Antibody Fv designs against the addiction module toxin RelE

The starting design is an antibody Fv that sits across a helix and neighbouring strands of the bacterial toxin RelE. All structures and binding effects here come from computation, not measurement.

Target sequence: MSYDLILTDNFKKEAKKLLKKYASLKLELAELGELLQENPTLGISLGNGVFKIRLAVASKNKGKSGGMRILYLVRIINQKIYLFSIFDKSEKESISAKDITEILKMKTFYNTKPTSKS

Starting design: VH: QVQLQQSGPGLVKPSQTLSLTCGISGDSVSSSYSAWNWLRQSPSRGLEWLGRTYYIYGWSNDYAVSMKSRITINPDTSRNQFSLQLNSVTPEDTAVYYCARGRRLGPLEYPLYIDVWGRGTLVTVSS VL: QSVLTQPPSASGTPGQRVTISCSGSSSDSGYGQVNWYQQVPGKPPKLLIYYDNKRPSGVSDRFSGSKSGTSASLAISGLQSEDEADYYCEAFEDGDDADVFGGGTKLTVL

This is the structural model for those sequences.
Amino acid sequence: MSYDLILTDNFKKEAKKLLKKYASLKLELAELGELLQENPTLGISLGNGVFKIRLAVASKNKGKSGGMRILYLVRIINQKIYLFSIFDKSEKESISAKDITEILKMKTFYNTKPTSKS
Amino acid sequence: QVQLQQSGPGLVKPSQTLSLTCGISGDSVSSSYSAWNWLRQSPSRGLEWLGRTYYIYGWSNDYAVSMKSRITINPDTSRNQFSLQLNSVTPEDTAVYYCARGRRLGPLEYPLYIDVWGRGTLVTVSS
Amino acid sequence: QSVLTQPPSASGTPGQRVTISCSGSSSDSGYGQVNWYQQVPGKPPKLLIYYDNKRPSGVSDRFSGSKSGTSASLAISGLQSEDEADYYCEAFEDGDDADVFGGGTKLTVL
């Protein structure tokens, strides 16, 4: 029933900068993690099992636009949720379907070494 | 129980401003779990979302692209209500207007569904 | 602008199962989860299904929702005369920060 939540290396890198900038973000991310594990398809579907969430952040300019955007992949076969990108809407435009397709091909997404031994 | 009470004139002349208000009981217009929507319905256009106002770490508005140039939705926390102003109306703006509560979930910026609707106010735009 | 497409009408006889489709046009923008509303003539819409397939308290389990890709479906099993109403799908459209409603389906119970 519950999905495993996995943070990719790219997500960790992007989140590190934002966590330093926005003190409340850790709490909002923790709450989001719980919501996604109970309802993986809660976000806006972008196709191919990829979703986007719009996350409000208390420590980001009260009453101002944006919040954060989080991209994640749901793999139903193994019940995994991969958080693979987070960005501040005020600093970055939306990502196109073509760009998402390219991201899904990246090695970082699988977070594993090549299986040349097996 | 959450209830919504709509008020405003039922007849507006072309080129004037349509103004409606929606009173809220059983909830707060500033609740971070709610978003406050205006919609309209006509036989020719069906059910049409116009816009919303909501409070999550500050006030925000979203407006339908087709309405952006003419619409304003404002909260009034002292009276626990929210309003619709639609400028420069034409007969095509004749419709039943609804206010409605949308629900929000956790830190998500957008509402997920509409659970409470007002009774509707027929507004006719005619000279 | 994004559009949710529904058939303008549907019909069935008492006891039958009827489905109503809701599909979005393709674009770079995405849609949120689909909600369904029932509108009996003379009354405001009422929430019937939310989060693609959840029923609020008080809604009969004869109503069910499903979604696959950009296509959603409302199913009504054991059709009854009181199910005669207009049905609307709705979803959040990310590109414009807007809610989008389908054109509605008038269900007739024969």

H: and L: mark the binder's heavy and light chains, and unprefixed residues belong to the target. Numbering is sequential along each chain, not by an antibody scheme.

CDR-H3 lies at the centre. H:Leu105, H:Leu108 and H:Leu112 cover Leu42, while H:Pro107 and H:Glu109 form backbone hydrogen bonds with Ala56 and Arg54. H:Glu109 also makes a salt bridge with Arg69. On one flank, H:Tyr57 hydrogen-bonds to Glu28. On the other, L:Tyr31 pairs with the Ser45 backbone, and L:Asp94 and L:Asp97 meet Arg54 and nearby lysines. This design is the first baseline, meaning the best so far.

Candidate 1. With H:p.Tyr57Ile and H:p.Glu109Leu, the predicted hold on the target loosens sharply. No reliable pose emerges. Isoleucine in CDR-H2 cannot replace the tyrosine's hydrogen bond to Glu28, and leucine in CDR-H3 cannot form the salt bridge with Arg69. Either loss could matter.

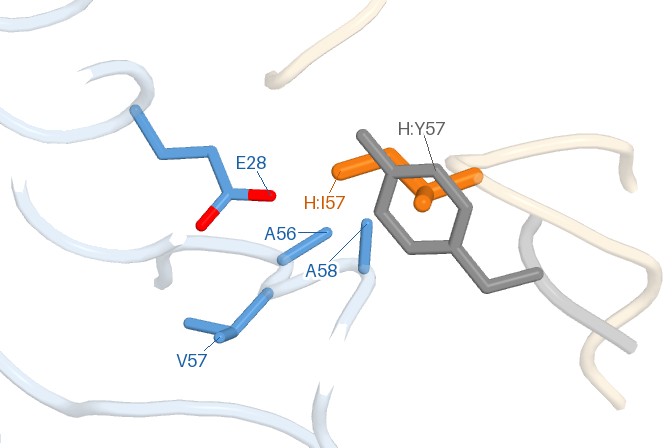
H:p.Tyr57Ile with Glu28, Ala56, Val57 and Ala58; close-ups show the old side chain in gray, the new in orange and target residues in blue. Only one of the repeated predictions is pictured each time, with dashes for its possible hydrogen bonds; some don't hold up in repeat predictions, and the text doesn't count them.

Candidate 2. The computed binding call for L:p.Tyr31Glu with L:p.Asp97Trp is a large loss. The complex is too uncertain to read. In the baseline, L:Asp97 of CDR-L3 pairs with Arg54 and Lys89, so bulky, neutral tryptophan plausibly suits it poorly. The CDR-L1 edit adds a charge beside the Ser45 backbone contact and may share responsibility.

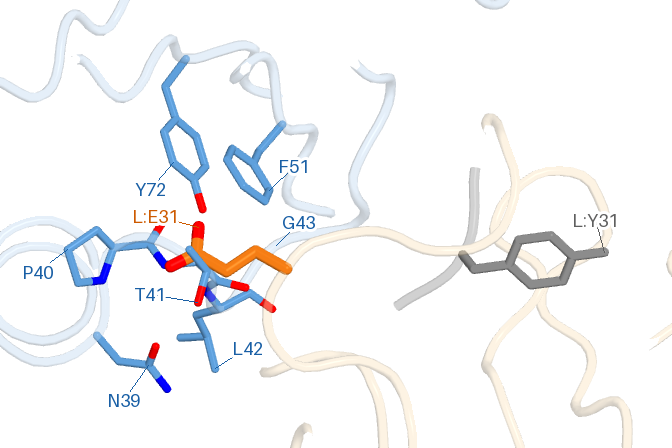
L:p.Tyr31Glu laid onto the earlier pose, near Asn39, Thr41, Leu42 and Gly43.

Candidate 3. What H:p.Pro107Ile, L:p.Tyr31Gly and L:p.Gln33Pro do to predicted binding is strengthen it. H:Ile107 keeps proline's backbone bond to Ala56 and its packing against Glu31 and Leu55. In CDR-L1, glycine gives up the Ser45 bond, and proline drops the Thr41 bond but still touches Leu42. H:Leu108 shifts from Leu42 to Leu35, and H:Pro111 reaches Leu42. Better nonpolar packing may contribute, but with several hydrogen bonds lost, the contacts do not clearly explain the gain. All three edits enter the baseline.

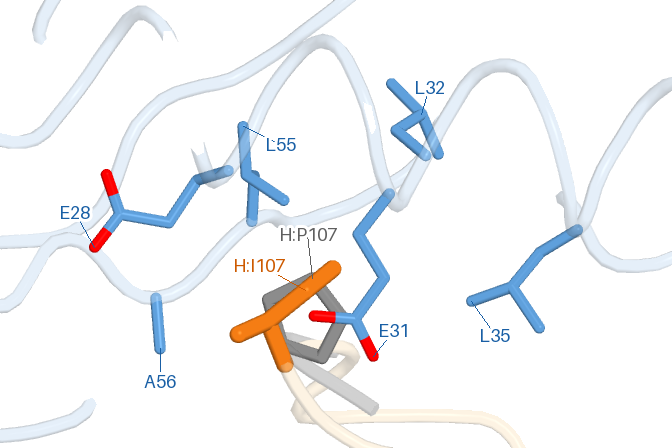
H:p.Pro107Ile with Glu28, Glu31, Leu32, Leu35, Leu55 and Ala56.

Candidate 4. For modelled binding, H:p.Pro111Thr, L:p.Gly30Asn and L:p.Lys54Gln are together strongly detrimental. No dependable pose results. Of the replaced residues, only H:Pro111 packs firmly on the target, at Leu42, and its ring may also brace CDR-H3. L:Gly30 has no steady contact, and L:Lys54 in CDR-L2 only grazes Asn39.

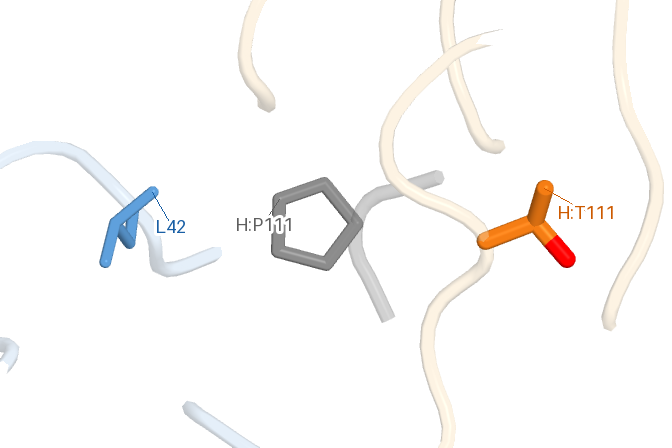
H:p.Pro111Thr laid onto the earlier pose, beside Leu42.

Candidate 5. With L:p.Gly31Leu and L:p.Asp94Met, the expected hold becomes much weaker. The binder's placement is unresolved. Leucine adds bulk where glycine skims Gly43 to Ser45. Methionine in CDR-L3 might preserve packing on Ile44, but it cannot maintain the aspartate's salt bridges to Lys52 and Arg54, a likely cost.

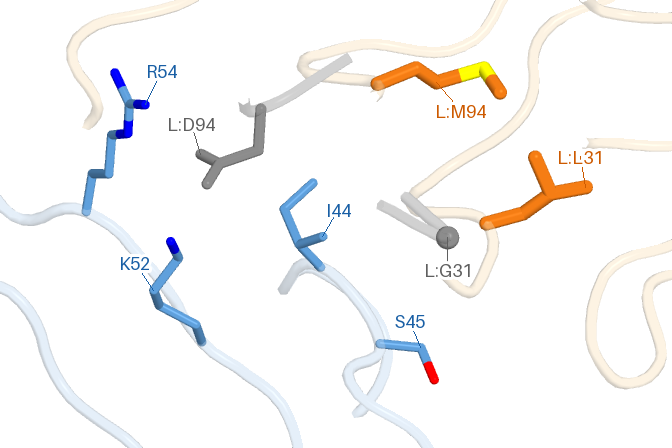
L:p.Asp94Met and L:p.Gly31Leu laid onto the earlier pose, with Ile44, Ser45, Lys52 and Arg54.

Candidate 6. The predicted call for L:p.Gly31Tyr with L:p.Lys54Gln is a gain. Tyrosine restores the backbone bond to Ser45, perhaps by steadying CDR-L1, while L:Gln54 loses a faint contact with Asn39. H:Ile107 now reaches Leu35, H:Leu108 returns to Leu42, and H:Glu109 regains its backbone bond to Arg54, although H:Tyr57 releases Glu28. The restored backbone pairing is a reasonable explanation, but neither edit is tested alone. Both are carried forward.

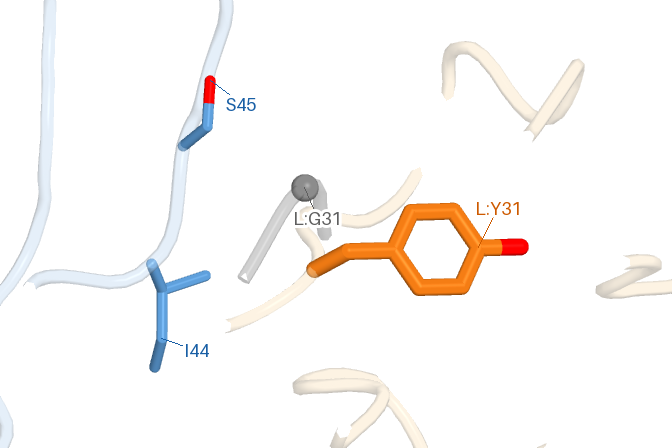
L:p.Gly31Tyr beside Ile44 and Ser45.

Candidate 7. H:p.Tyr110Lys with L:p.Asp52Gly leaves computed binding about as it is. H:Tyr110 packs against Ile44 and Arg54, whereas lysine places a like charge near that arginine. The CDR-L2 edit removes only a marginal contact with Thr41. New contacts to Arg54 from L:Phe92 and L:Asp94 may compensate for the missing ring. The baseline stays.

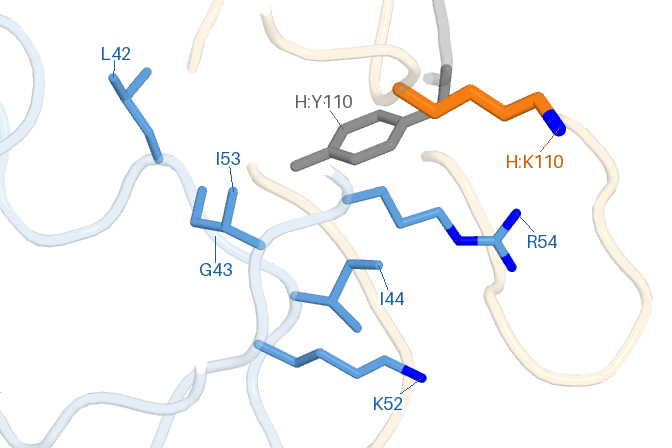
H:p.Tyr110Lys with Leu42, Ile44, Lys52 and Arg54.

Candidate 8. For predicted binding, H:p.Tyr110His with L:p.Tyr31Leu is highly detrimental. Histidine retains Arg54 but loses Ile44, and leucine keeps the Ser45 backbone bond. Elsewhere, H:Asp62 and H:Glu109 lose Lys64, and L:Pro33 leaves Leu42. Since candidate 7 tolerates losing the H:Tyr110 ring, that alone seems an insufficient explanation. The side chain at L:31 may matter beyond its backbone bond.

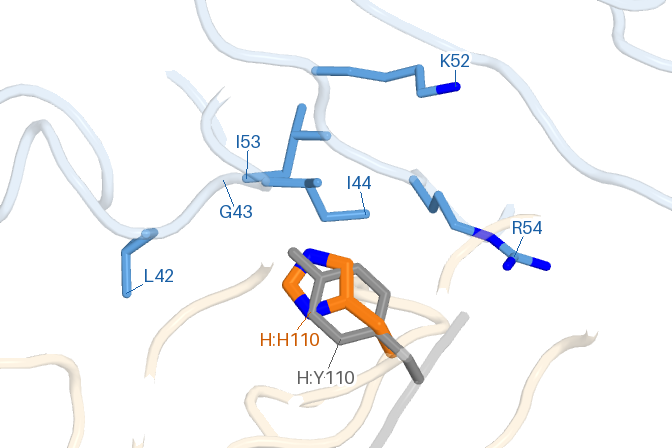
H:p.Tyr110His with Leu42, Ile44, Lys52 and Arg54.

Candidate 9. With H:p.Tyr57Trp, H:p.Leu108Trp and H:p.Glu109Met, the modelled hold loosens greatly. No credible pose is found. Tryptophan may crowd the space H:Leu108 fills against Leu42 and Ile53, and methionine removes the charge facing Arg69. The other tryptophan replaces a tyrosine fitted along Ala56 to Ala58 and Asn61. These effects cannot be separated.

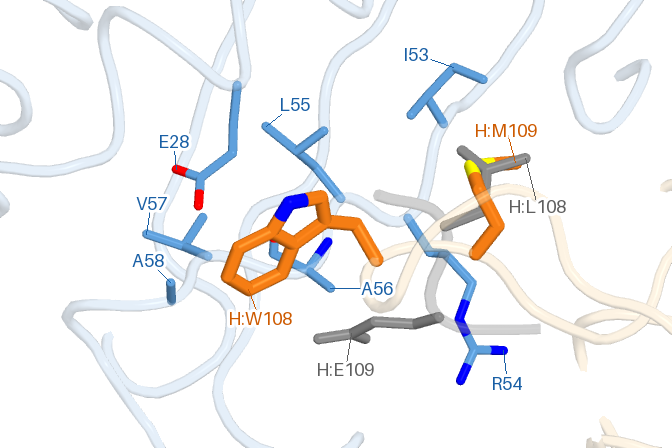
H:p.Glu109Met and H:p.Leu108Trp laid onto the earlier pose, with Ile53, Arg54, Leu55 and Ala56.

Candidate 10. The computed call for H:p.Ile56Val, H:p.Tyr57Trp and L:p.Tyr31Phe is a heavy loss. The shorter valine scarcely reaches Ala56. Tryptophan loses Val57, Asn61 and the hydrogen bond to the Ala58 backbone, while phenylalanine no longer pairs with Ser45. H:Glu109 also loses its Arg69 salt bridge. These conservative-looking edits appear to loosen both flanks at once.

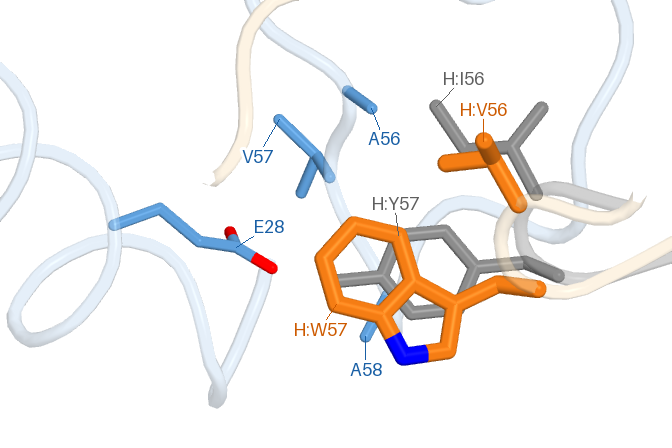
H:p.Tyr57Trp and H:p.Ile56Val with Glu28, Ala56, Val57 and Ala58, the old binder laid onto the new pose.

Candidate 11. What H:p.Leu108Tyr and L:p.Gly30Ala do to expected binding is weaken it severely. Tyrosine leaves leucine's partners, Leu42 and Ile53, for Leu32 and Leu35 on the helix, and H:Ile107 loses those same helix contacts. The larger ring therefore seems to displace its neighbour. Alanine, like glycine, only brushes the strand around Ile44.

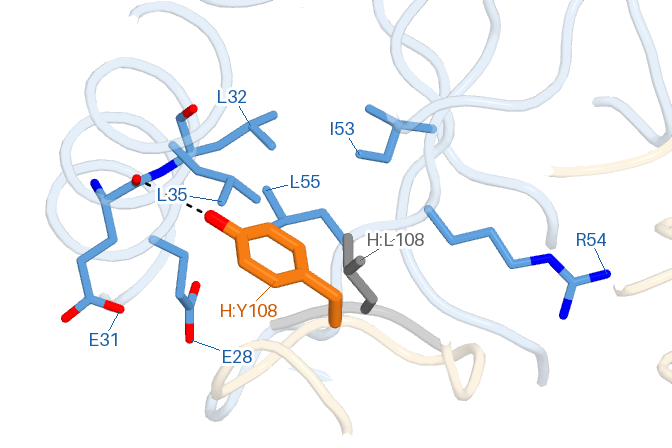
H:p.Leu108Tyr with Leu32, Leu35, Ile53 and Leu55.

Candidate 12. For modelled binding, restoring the starting residues through H:p.Ile107Pro and L:p.Pro33Gln is strongly detrimental. Proline keeps the Ala56 backbone bond but misses Leu32 and Leu35. Glutamine adds hydrogen bonds to Asn39 and Thr41, which may do little at an edge where water competes for them. This supports keeping the pair from candidate 3, without showing which member matters more.

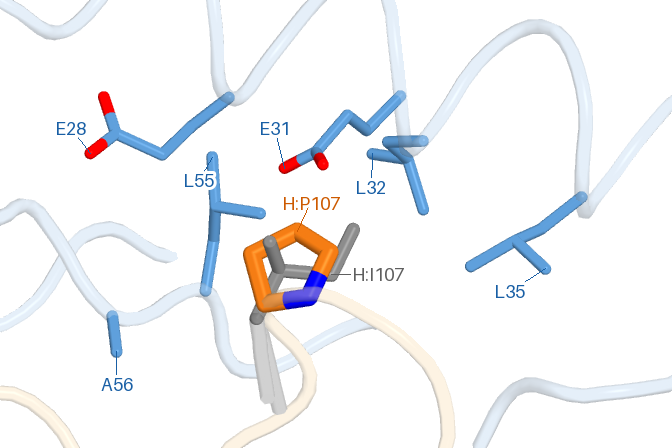
H:p.Ile107Pro with Glu28, Glu31, Leu32, Leu35, Leu55 and Ala56.

Candidate 13. With H:p.Ile107Asn and L:p.Gly30Asn, the predicted hold tightens. H:Asn107 trades leucine packing for a hydrogen bond to Glu31 and keeps the Ala56 backbone bond. L:Asn30 turns a glancing contact into a hydrogen bond to the Ser45 backbone and packing on Leu46. Both amides thus find partners, and either could account for the gain. Both edits join the baseline. With L:Asn30 and L:Gln54 now accommodated, H:p.Pro111Thr becomes the main suspect in candidate 4, though the backgrounds differ.

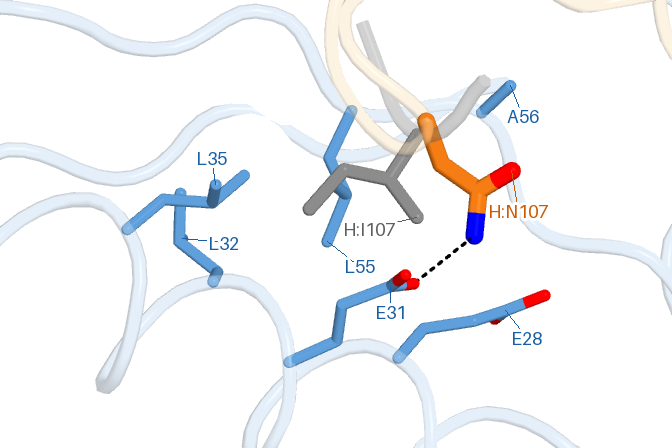
H:p.Ile107Asn with Glu28, Glu31, Leu32, Leu35, Leu55 and Ala56.

Candidate 14. The computed call for H:p.Leu108Asn with H:p.Tyr110His is a loss. Asparagine leaves Leu35 and Ile53 for Leu55 and Ala56, bonding to the latter's backbone. Histidine moves from Ile44 and Arg54 to Leu35. H:Asn107 also loses its Glu31 bond, and H:Leu105 leaves Leu42. CDR-H3 appears to rearrange, plausibly because a polar residue serves this hydrophobic patch poorly.

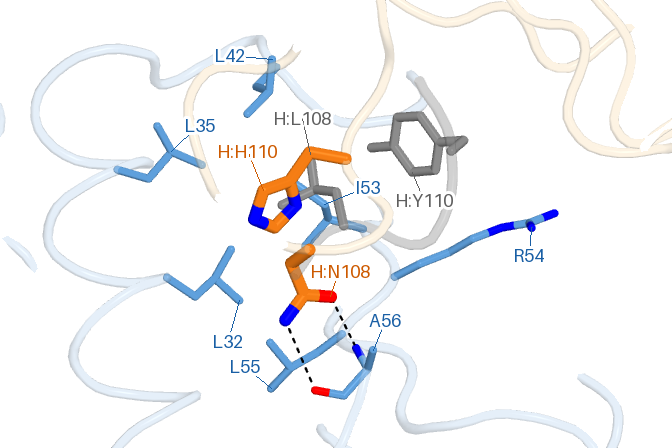
H:p.Leu108Asn and H:p.Tyr110His with Leu35, Ile53, Arg54, Leu55 and Ala56.

Candidate 15. H:p.Ser60Asn, H:p.Glu109Asp and L:p.Asp94Lys together weaken predicted binding drastically. No trustworthy pose remains. Lysine reverses the charge that pairs with Lys52 and Arg54, making repulsion a likely cause. Aspartate shortens a side chain that packs against Arg54, Ala56 and Lys64, while H:Ser60 in CDR-H2 has little contact to lose.

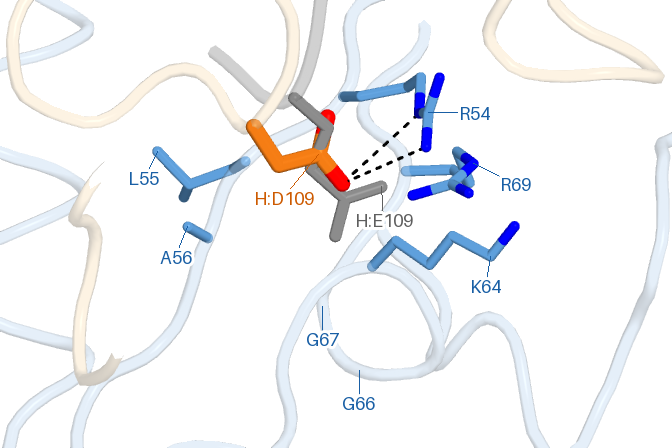
H:p.Glu109Asp with Arg54, Ala56, Lys64, Gly67 and Arg69.

The best design is candidate 13, which has a confidently modelled interface and is predicted to bind far better than the start. Its net edits are H:p.Pro107Asn, L:p.Gly30Asn, L:p.Gln33Pro and L:p.Lys54Gln.

Final design: VH: QVQLQQSGPGLVKPSQTLSLTCGISGDSVSSSYSAWNWLRQSPSRGLEWLGRTYYIYGWSNDYAVSMKSRITINPDTSRNQFSLQLNSVTPEDTAVYYCARGRRLGNLEYPLYIDVWGRGTLVTVSS VL: QSVLTQPPSASGTPGQRVTISCSGSSSDSNYGPVNWYQQVPGKPPKLLIYYDNQRPSGVSDRFSGSKSGTSASLAISGLQSEDEADYYCEAFEDGDDADVFGGGTKLTVL

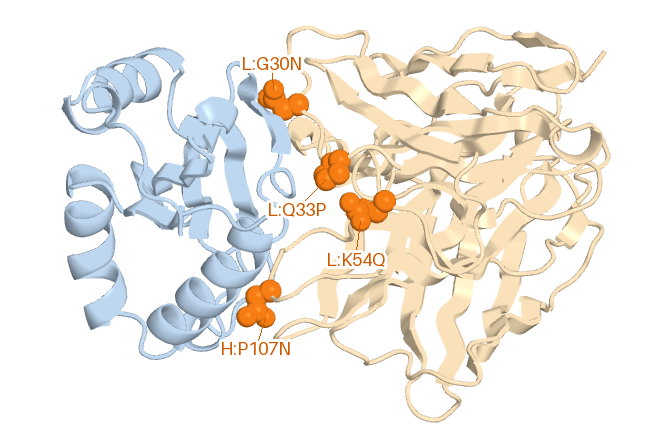
The final complex, with the target in pale blue, the binder in pale orange and side chains that differ from the start as orange spheres.

The predictions favor a binder that pairs with exposed backbone at Ser45, Arg54 and Ala56, here through L:Tyr31, H:Glu109 and H:Asn107. They favor leucines at H:105 and H:108, with L:Pro33, over the hydrophobic patch of Leu35, Leu42 and Ile53. Acidic residues at L:94, L:97 and framework position H:62 suit Lys52, Arg54 and Lys64. Position H:107 accommodates isoleucine against the helix leucines or asparagine bonded to Glu31, and asparagine at L:30 reaches Ser45 and Leu46. Tyrosine is the preferred residue at H:57, beside Glu28 and Ala56, and at L:31, although glycine there appears in one improved design. H:Tyr110 covers Ile44 and Arg54 but seems less essential.

Because every candidate combines edits, the cautions are inferences. The predictions argue against removing or reversing the CDR-L3 acids, replacing H:Glu109 or H:Pro111, putting aromatic or polar residues at H:108, and assuming that another large hydrophobic residue can stand in for H:Tyr57 or L:Tyr31.